Researcher: What is the target, and where does the binder sit on it?

Modeller: It is an Actinomycetes protein containing an elongation factor G-binding protein C-terminal treble-clef zinc-finger domain, and the sequence may cover just one domain. The binder, a nanobody, sits against a helical surface and a neighbouring strand and loop. All structures and outcomes here are computed predictions, so real binding may differ.

Researcher: The target sequence is: MRPAQAEEIRKCFANCSKGEATKLSLPPGFESTDWASTDFLGWTDPRAVNNAYLVLPRGDELVGIALRANKARAGALRRSVCAFCVTTHAMSDVVLFAAPKAGASGRNGNTVGTYACAELGCSSYVRGKARPAVPQPGESATLEERLARMLGNIGLFVDRVLEA

The starting nanobody is: QVQLQESGGGLVQAGGSLRLSCAASGSIFRVYIMGWYRQAPGKQRELVAAIFAFGQTIYANSVKGRFTISRDNAANTVYLQMNSLKPEDTAVYYCNVNVVNEARERLSYWGQGTQVTVSS

Numbering runs sequentially along each chain, without an antibody scheme. What happens on mutating the binder's Ile58 to Val, in CDR2?

Modeller: The predicted effect is negative. Ile58 rests against target Glu144, Leu147, Ala148 and Leu151. Valine is a carbon shorter and may fill that patch less well, but this candidate cannot be placed reliably, so its contacts are unknown. Ile58 stays.

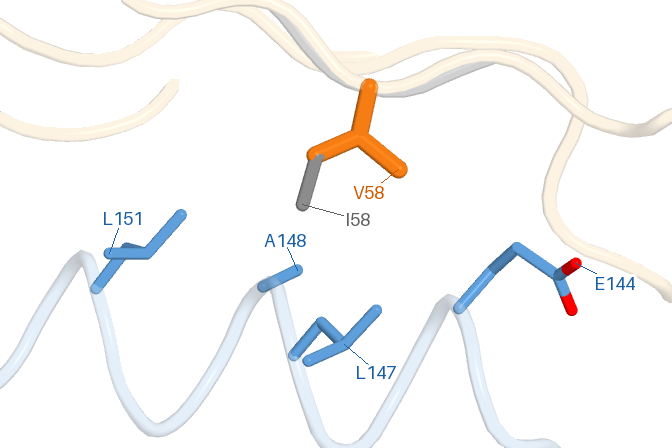
Ile58 to Val, overlaid on the earlier pose near target Glu144, Leu147, Ala148 and Leu151, with the old side chain gray, the new one orange and target residues blue. Only one of the repeated predictions is pictured each time, with dashes for its possible hydrogen bonds; the description keeps to bonds found in a majority of the models.

Researcher: What about Ala53 to Ser, also in CDR2?

Modeller: The modelled interface improves greatly, making this the best design so far. Alanine has no consistent target contact, while serine just grazes target Asp159, and binder Phe54 loses its contact with target Leu56. A hydroxyl may suit the acidic neighbour, though so light a contact does not explain so large a gain.

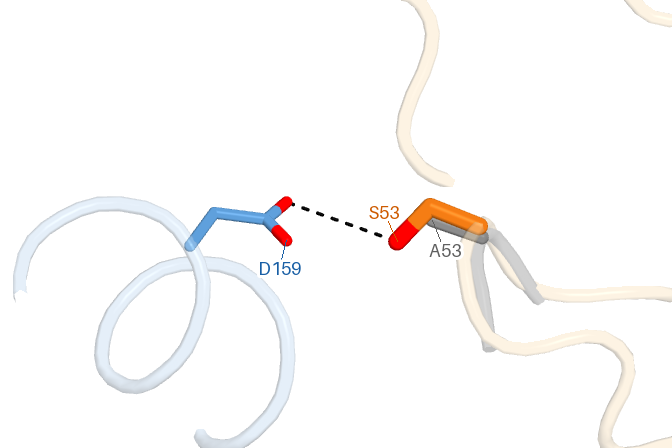
Ala53 to Ser, beside target Asp159.

Researcher: With Ser53 in place, how does Arg30 to Leu in CDR1 fare?

Modeller: Its predicted effect is strongly negative. Arginine forms salt bridges with target Asp159 and Glu163, whereas leucine only brushes Leu156 and Asp159. Binder Val100 also comes away from target Leu156. A purely hydrophobic side chain probably suits this acidic edge poorly, and Arg30 is kept.

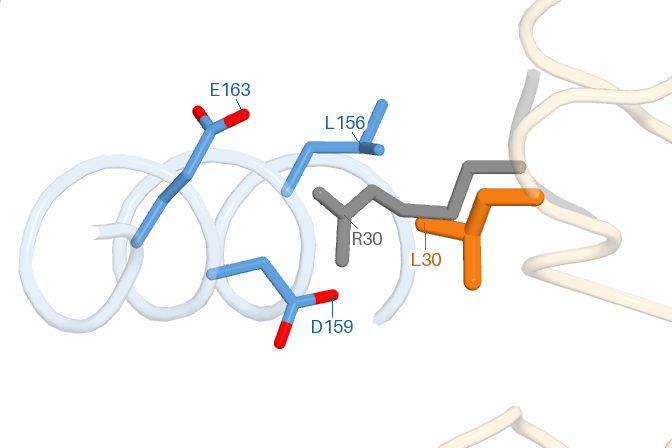
Arg30 to Leu, with target Leu156, Asp159 and Glu163.

Researcher: And Gln56 to Met in CDR2?

Modeller: The modelled interface improves, and Met56 is carried forward. In the best design so far, glutamine lies against target Pro57. Methionine keeps that contact and also reaches target Leu151, while binder Phe54 regains target Leu56. A flexible, nonpolar side chain plausibly matches the proline and leucine better than an amide does.

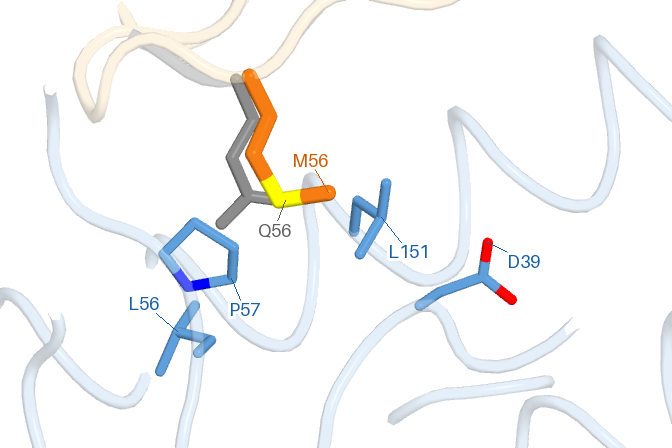
Gln56 to Met, with target Asp39, Leu56, Pro57 and Leu151.

Researcher: What comes of pairing Phe29 to Leu in CDR1 with Phe52 to Trp in CDR2?

Modeller: The modelled interface deteriorates sharply, so neither is retained. Phe29 has no stable contact with the target, but Phe52 covers Ala148, Leu151 and Gly152 on the target helix. Tryptophan may be too bulky there. However, the candidate has no dependable pose, and the two mutations' effects cannot be separated.

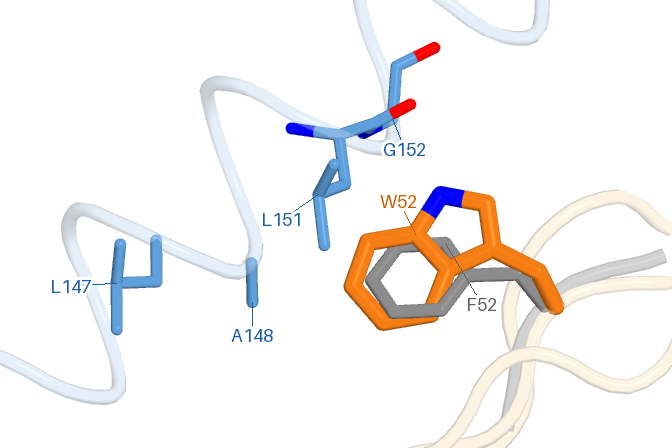
Phe52 to Trp, overlaid on the earlier pose near target Leu147, Ala148, Leu151 and Gly152.

Researcher: In CDR3, what does Arg104 to Leu do?

Modeller: It has a large negative predicted effect. Arg104 makes a salt bridge with target Glu163, despite lying near the positive charge of target Arg160. Leucine makes no lasting target contact. Losing the polar link seems to cost more than relieving any repulsion gains, and arginine remains.

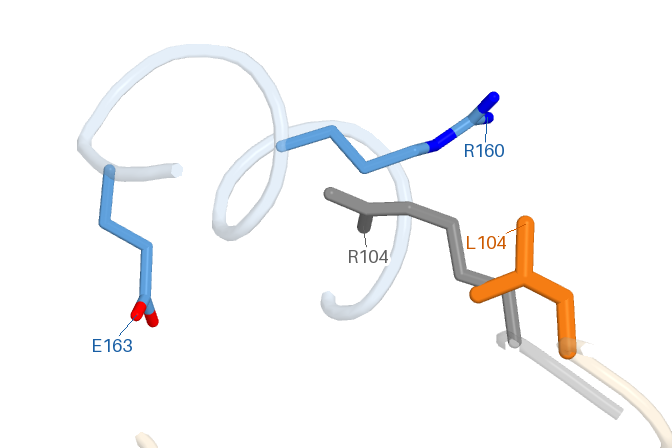
Arg104 to Leu, with target Arg160 and Glu163.

Researcher: How about Phe54 to Trp in CDR2 together with Arg106 to Lys in CDR3?

Modeller: The predicted effect is positive, and both join the best design so far. Like phenylalanine, Trp54 lies against target Arg58 and Gly155 and makes a backbone-to-backbone hydrogen bond with Gly59, but it trades target Leu56 and Leu151 for Gly152. Lys106 preserves arginine's hydrogen bond to target Asn153 and its contact with Leu156.

Elsewhere, binder Gln44 gains a hydrogen bond to target Ser140, and binder Arg104 settles against target Arg160. Binder Ile33 and Ile58 lose their packing against target Gly152 and Leu151, respectively. The gain may reflect a small resettling of the whole interface, and neither mutation can be credited alone.

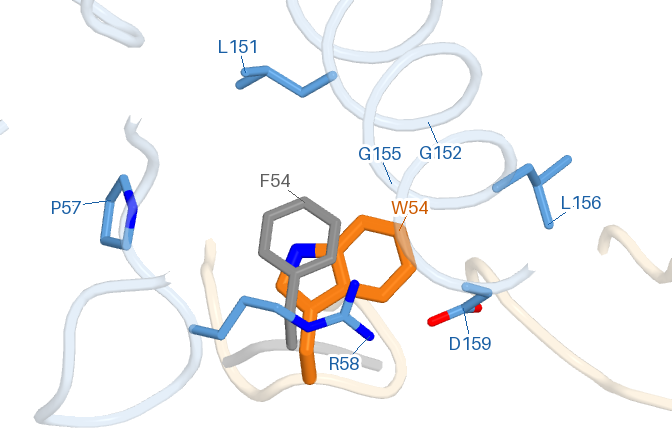
Phe54 to Trp, with target Pro57, Arg58, Leu151, Gly152, Gly155, Leu156 and Asp159.

Researcher: From there, what is the effect of Phe52 to Gln?

Modeller: The modelled interface deteriorates, and Phe52 stays. Glutamine holds on to target Leu151 but gives up Ala148 and Gly152. Binder Ile33 picks up those two, and binder Arg30 gains contact with target Asp159, yet framework hydrogen bonds to target Ser140 and Glu145 disappear. The phenyl ring probably covers the helix's small residues better than a polar amide can.

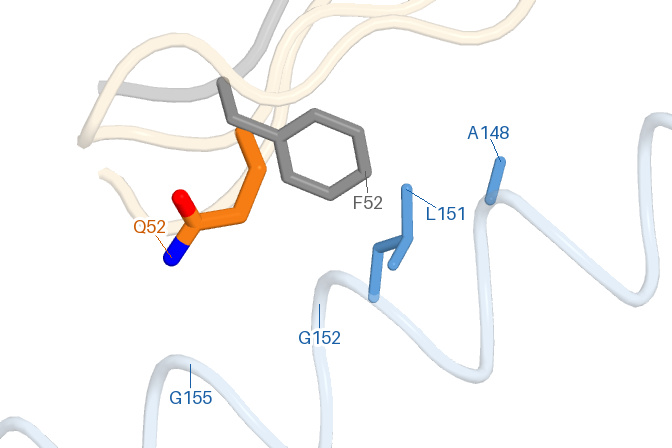
Phe52 to Gln, with target Ala148, Leu151, Gly152 and Gly155.

Researcher: What about Arg30 to Asn?

Modeller: The predicted effect is about neutral, so Arg30 remains. The salt bridge to target Glu163 goes, and asparagine only skims target Leu156 and Asp159. Leucine makes similarly faint contacts and fares far worse, although in an earlier design. That suggests polarity matters more here than the salt bridge itself.

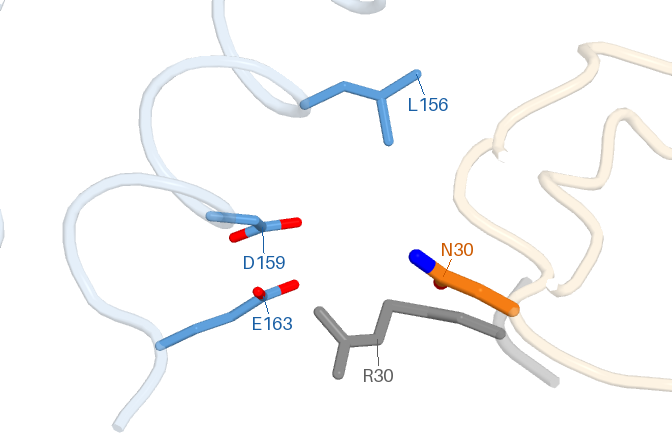
Arg30 to Asn, with target Leu156, Asp159 and Glu163.

Researcher: And Tyr32 to Leu in CDR1?

Modeller: The modelled interface deteriorates markedly, and Tyr32 is retained. Tyrosine lies over target Gly152 and Leu156, which leucine hardly reaches. Binder Trp54 shifts from target Gly152 to Leu151, and binder Gln44 loses its hydrogen bond to target Ser140. Glycine leaves the helix backbone exposed, and a broad ring likely covers it better than a shorter, branched side chain.

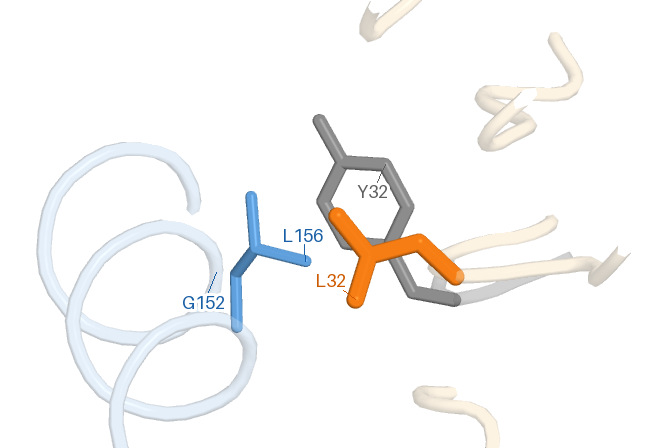
Tyr32 to Leu, with target Gly152 and Leu156.

Researcher: How does the candidate with Lys106 to Thr compare?

Modeller: Its predicted effect is negative, so lysine stays. Threonine loses the hydrogen bond to target Asn153 and keeps only a glancing contact with Leu156. Both lysine and arginine make those interactions, which suggests that the position needs length as well as a hydrogen bond donor.

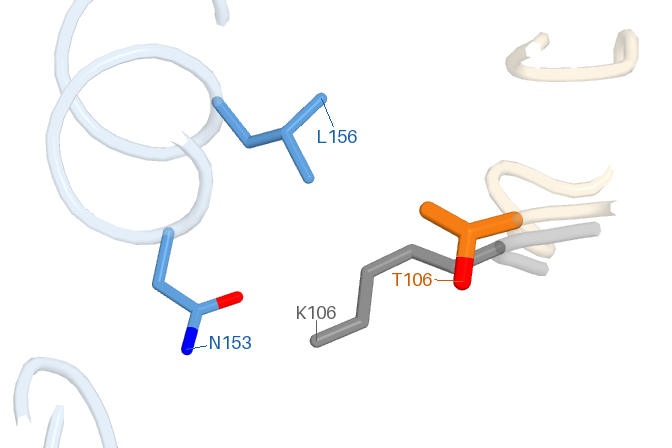
Lys106 to Thr, with target Asn153 and Leu156.

Researcher: What does Arg104 to Tyr do?

Modeller: The modelled interface holds about level, and the mutation is not adopted. Tyrosine replaces the salt bridge to target Glu163 with a hydrogen bond, stays against Arg160 without the charge repulsion, and adds contact with Leu156. Binder Arg30 loses its own salt bridge to target Glu163. Set beside the leucine result, this suggests that a polar group reaching that glutamate is enough, charged or not.

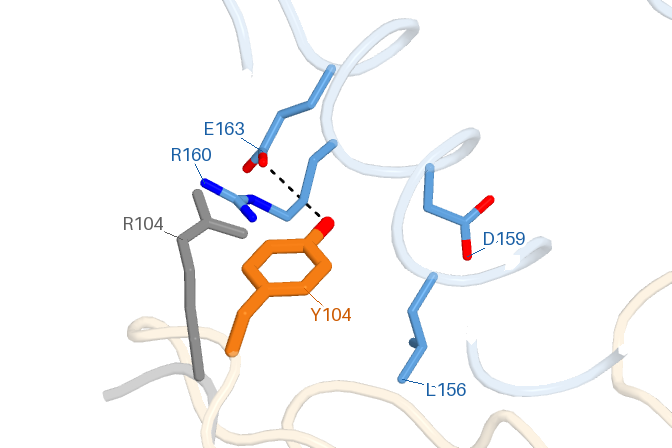
Arg104 to Tyr, with target Leu156, Asp159, Arg160 and Glu163.

Researcher: What if Tyr32 to Ile is combined with Arg104 to Asn?

Modeller: Together they have a strongly negative predicted effect, and both are dropped. Isoleucine scarcely meets target Gly152 and Leu156, while asparagine loses arginine's contacts with target Arg160 and Glu163. Binder Gln44 and Trp54 also part from target Ser140 and Gly152, respectively. Both replacements may be too short, but their shares of the loss are unknown.

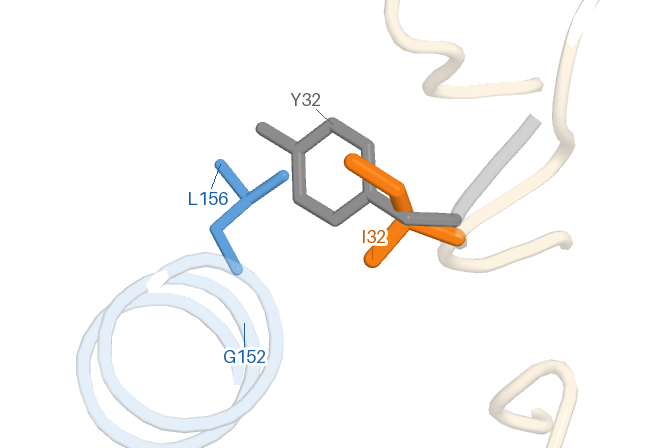
Tyr32 to Ile, with target Gly152 and Leu156.

Researcher: And Phe52 to Tyr?

Modeller: The modelled interface deteriorates severely, leaving Phe52 in place. Tyrosine adds only a hydroxyl to the ring that sits on target Ala148, Leu151 and Gly152. That group might be crowded or buried without a partner, but with no trustworthy placement for this candidate, that remains an inference.

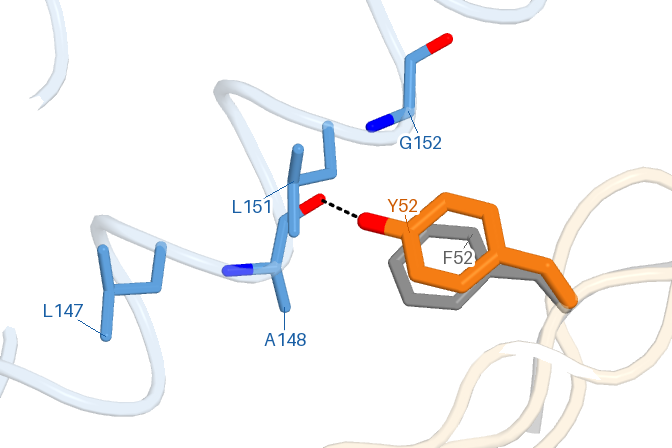
Phe52 to Tyr, overlaid on the earlier pose near target Leu147, Ala148, Leu151 and Gly152.

Researcher: How does Arg30 to Lys turn out?

Modeller: The predicted effect is essentially neutral, and Arg30 is kept. Lysine preserves the salt bridge to target Glu163 and adds packing and a salt bridge with Asp159. These bring no clear benefit, which fits a position that accepts various polar side chains.

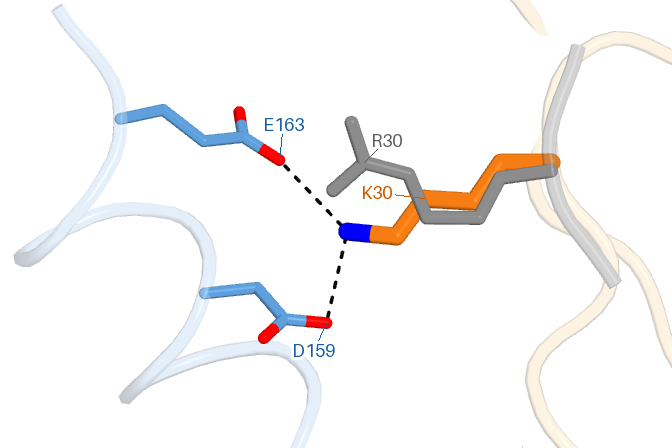
Arg30 to Lys, with target Asp159 and Glu163.

Researcher: What about Ile33 to Gln in CDR1 along with Trp54 to Phe?

Modeller: The modelled interface is about as good as before, so neither is carried forward. Glutamine, like isoleucine, only grazes target Ala148 and Gly152. Phe54 keeps target Arg58, Gly155 and the backbone bond to Gly59, exchanging Gly152 for Leu56. Binder Ile58 swaps target Ala148 for Leu151, and binder Gln44 loses its hydrogen bond. Either ring seems workable at position 54, though that exchange never occurs alone.

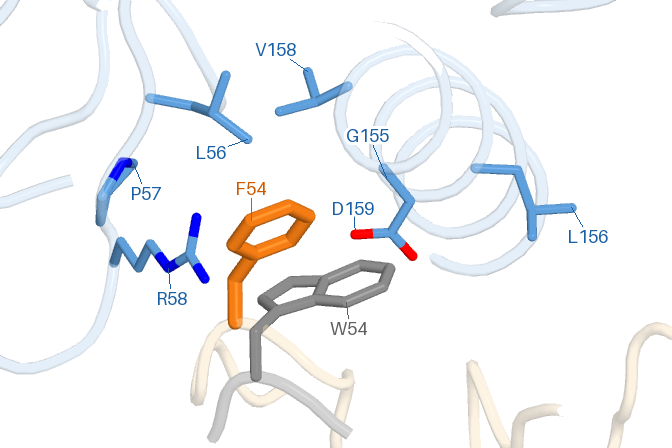
Trp54 to Phe, with target Leu56, Pro57, Arg58, Gly155, Leu156, Val158 and Asp159.

Researcher: Which design is best overall?

Modeller: The one carrying Ala53 to Ser, Phe54 to Trp, Gln56 to Met and Arg106 to Lys. Its modelled interface improves greatly on the start and is predicted with confidence.

Its sequence is: QVQLQESGGGLVQAGGSLRLSCAASGSIFRVYIMGWYRQAPGKQRELVAAIFSWGMTIYANSVKGRFTISRDNAANTVYLQMNSLKPEDTAVYYCNVNVVNEAREKLSYWGQGTQVTVSS

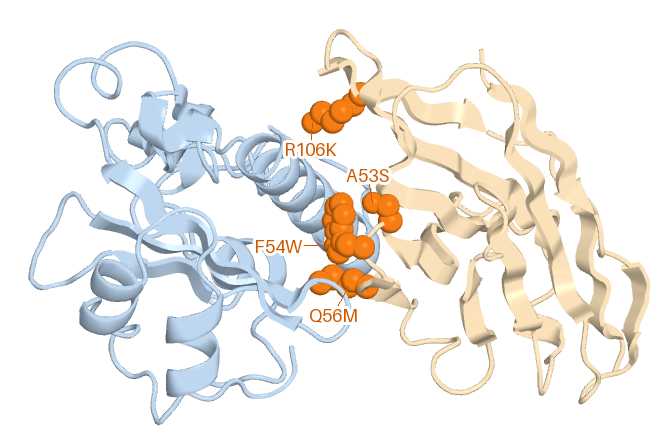
The whole final complex, with the target pale blue, the binder pale orange and side chains that differ from the start as orange spheres.

Researcher: So what does this target want from a binder?

Modeller: The predictions favor close aromatic and nonpolar cover of the target helix around Ala148, Leu151, Gly152 and Leu156. On the binder, that means Tyr32 and Phe52, supported by Met56 and Ile58, with an aromatic ring at position 54 beside the target strand and serine rather than alanine at 53. Framework Tyr37, Gln44 and Leu47 also meet the target, around Ser140, Glu144 and Glu145, though no mutation tests them.

Around that core, the predictions favor polar binder residues: lysine or arginine at 106 to reach target Asn153, arginine or tyrosine at 104 to reach target Glu163, and arginine, lysine or asparagine at 30. They argue against leucine at 30 or 104, a branched aliphatic side chain at 32, shortening to valine at 58 or threonine at 106, and replacing Phe52, even with something as similar as tyrosine.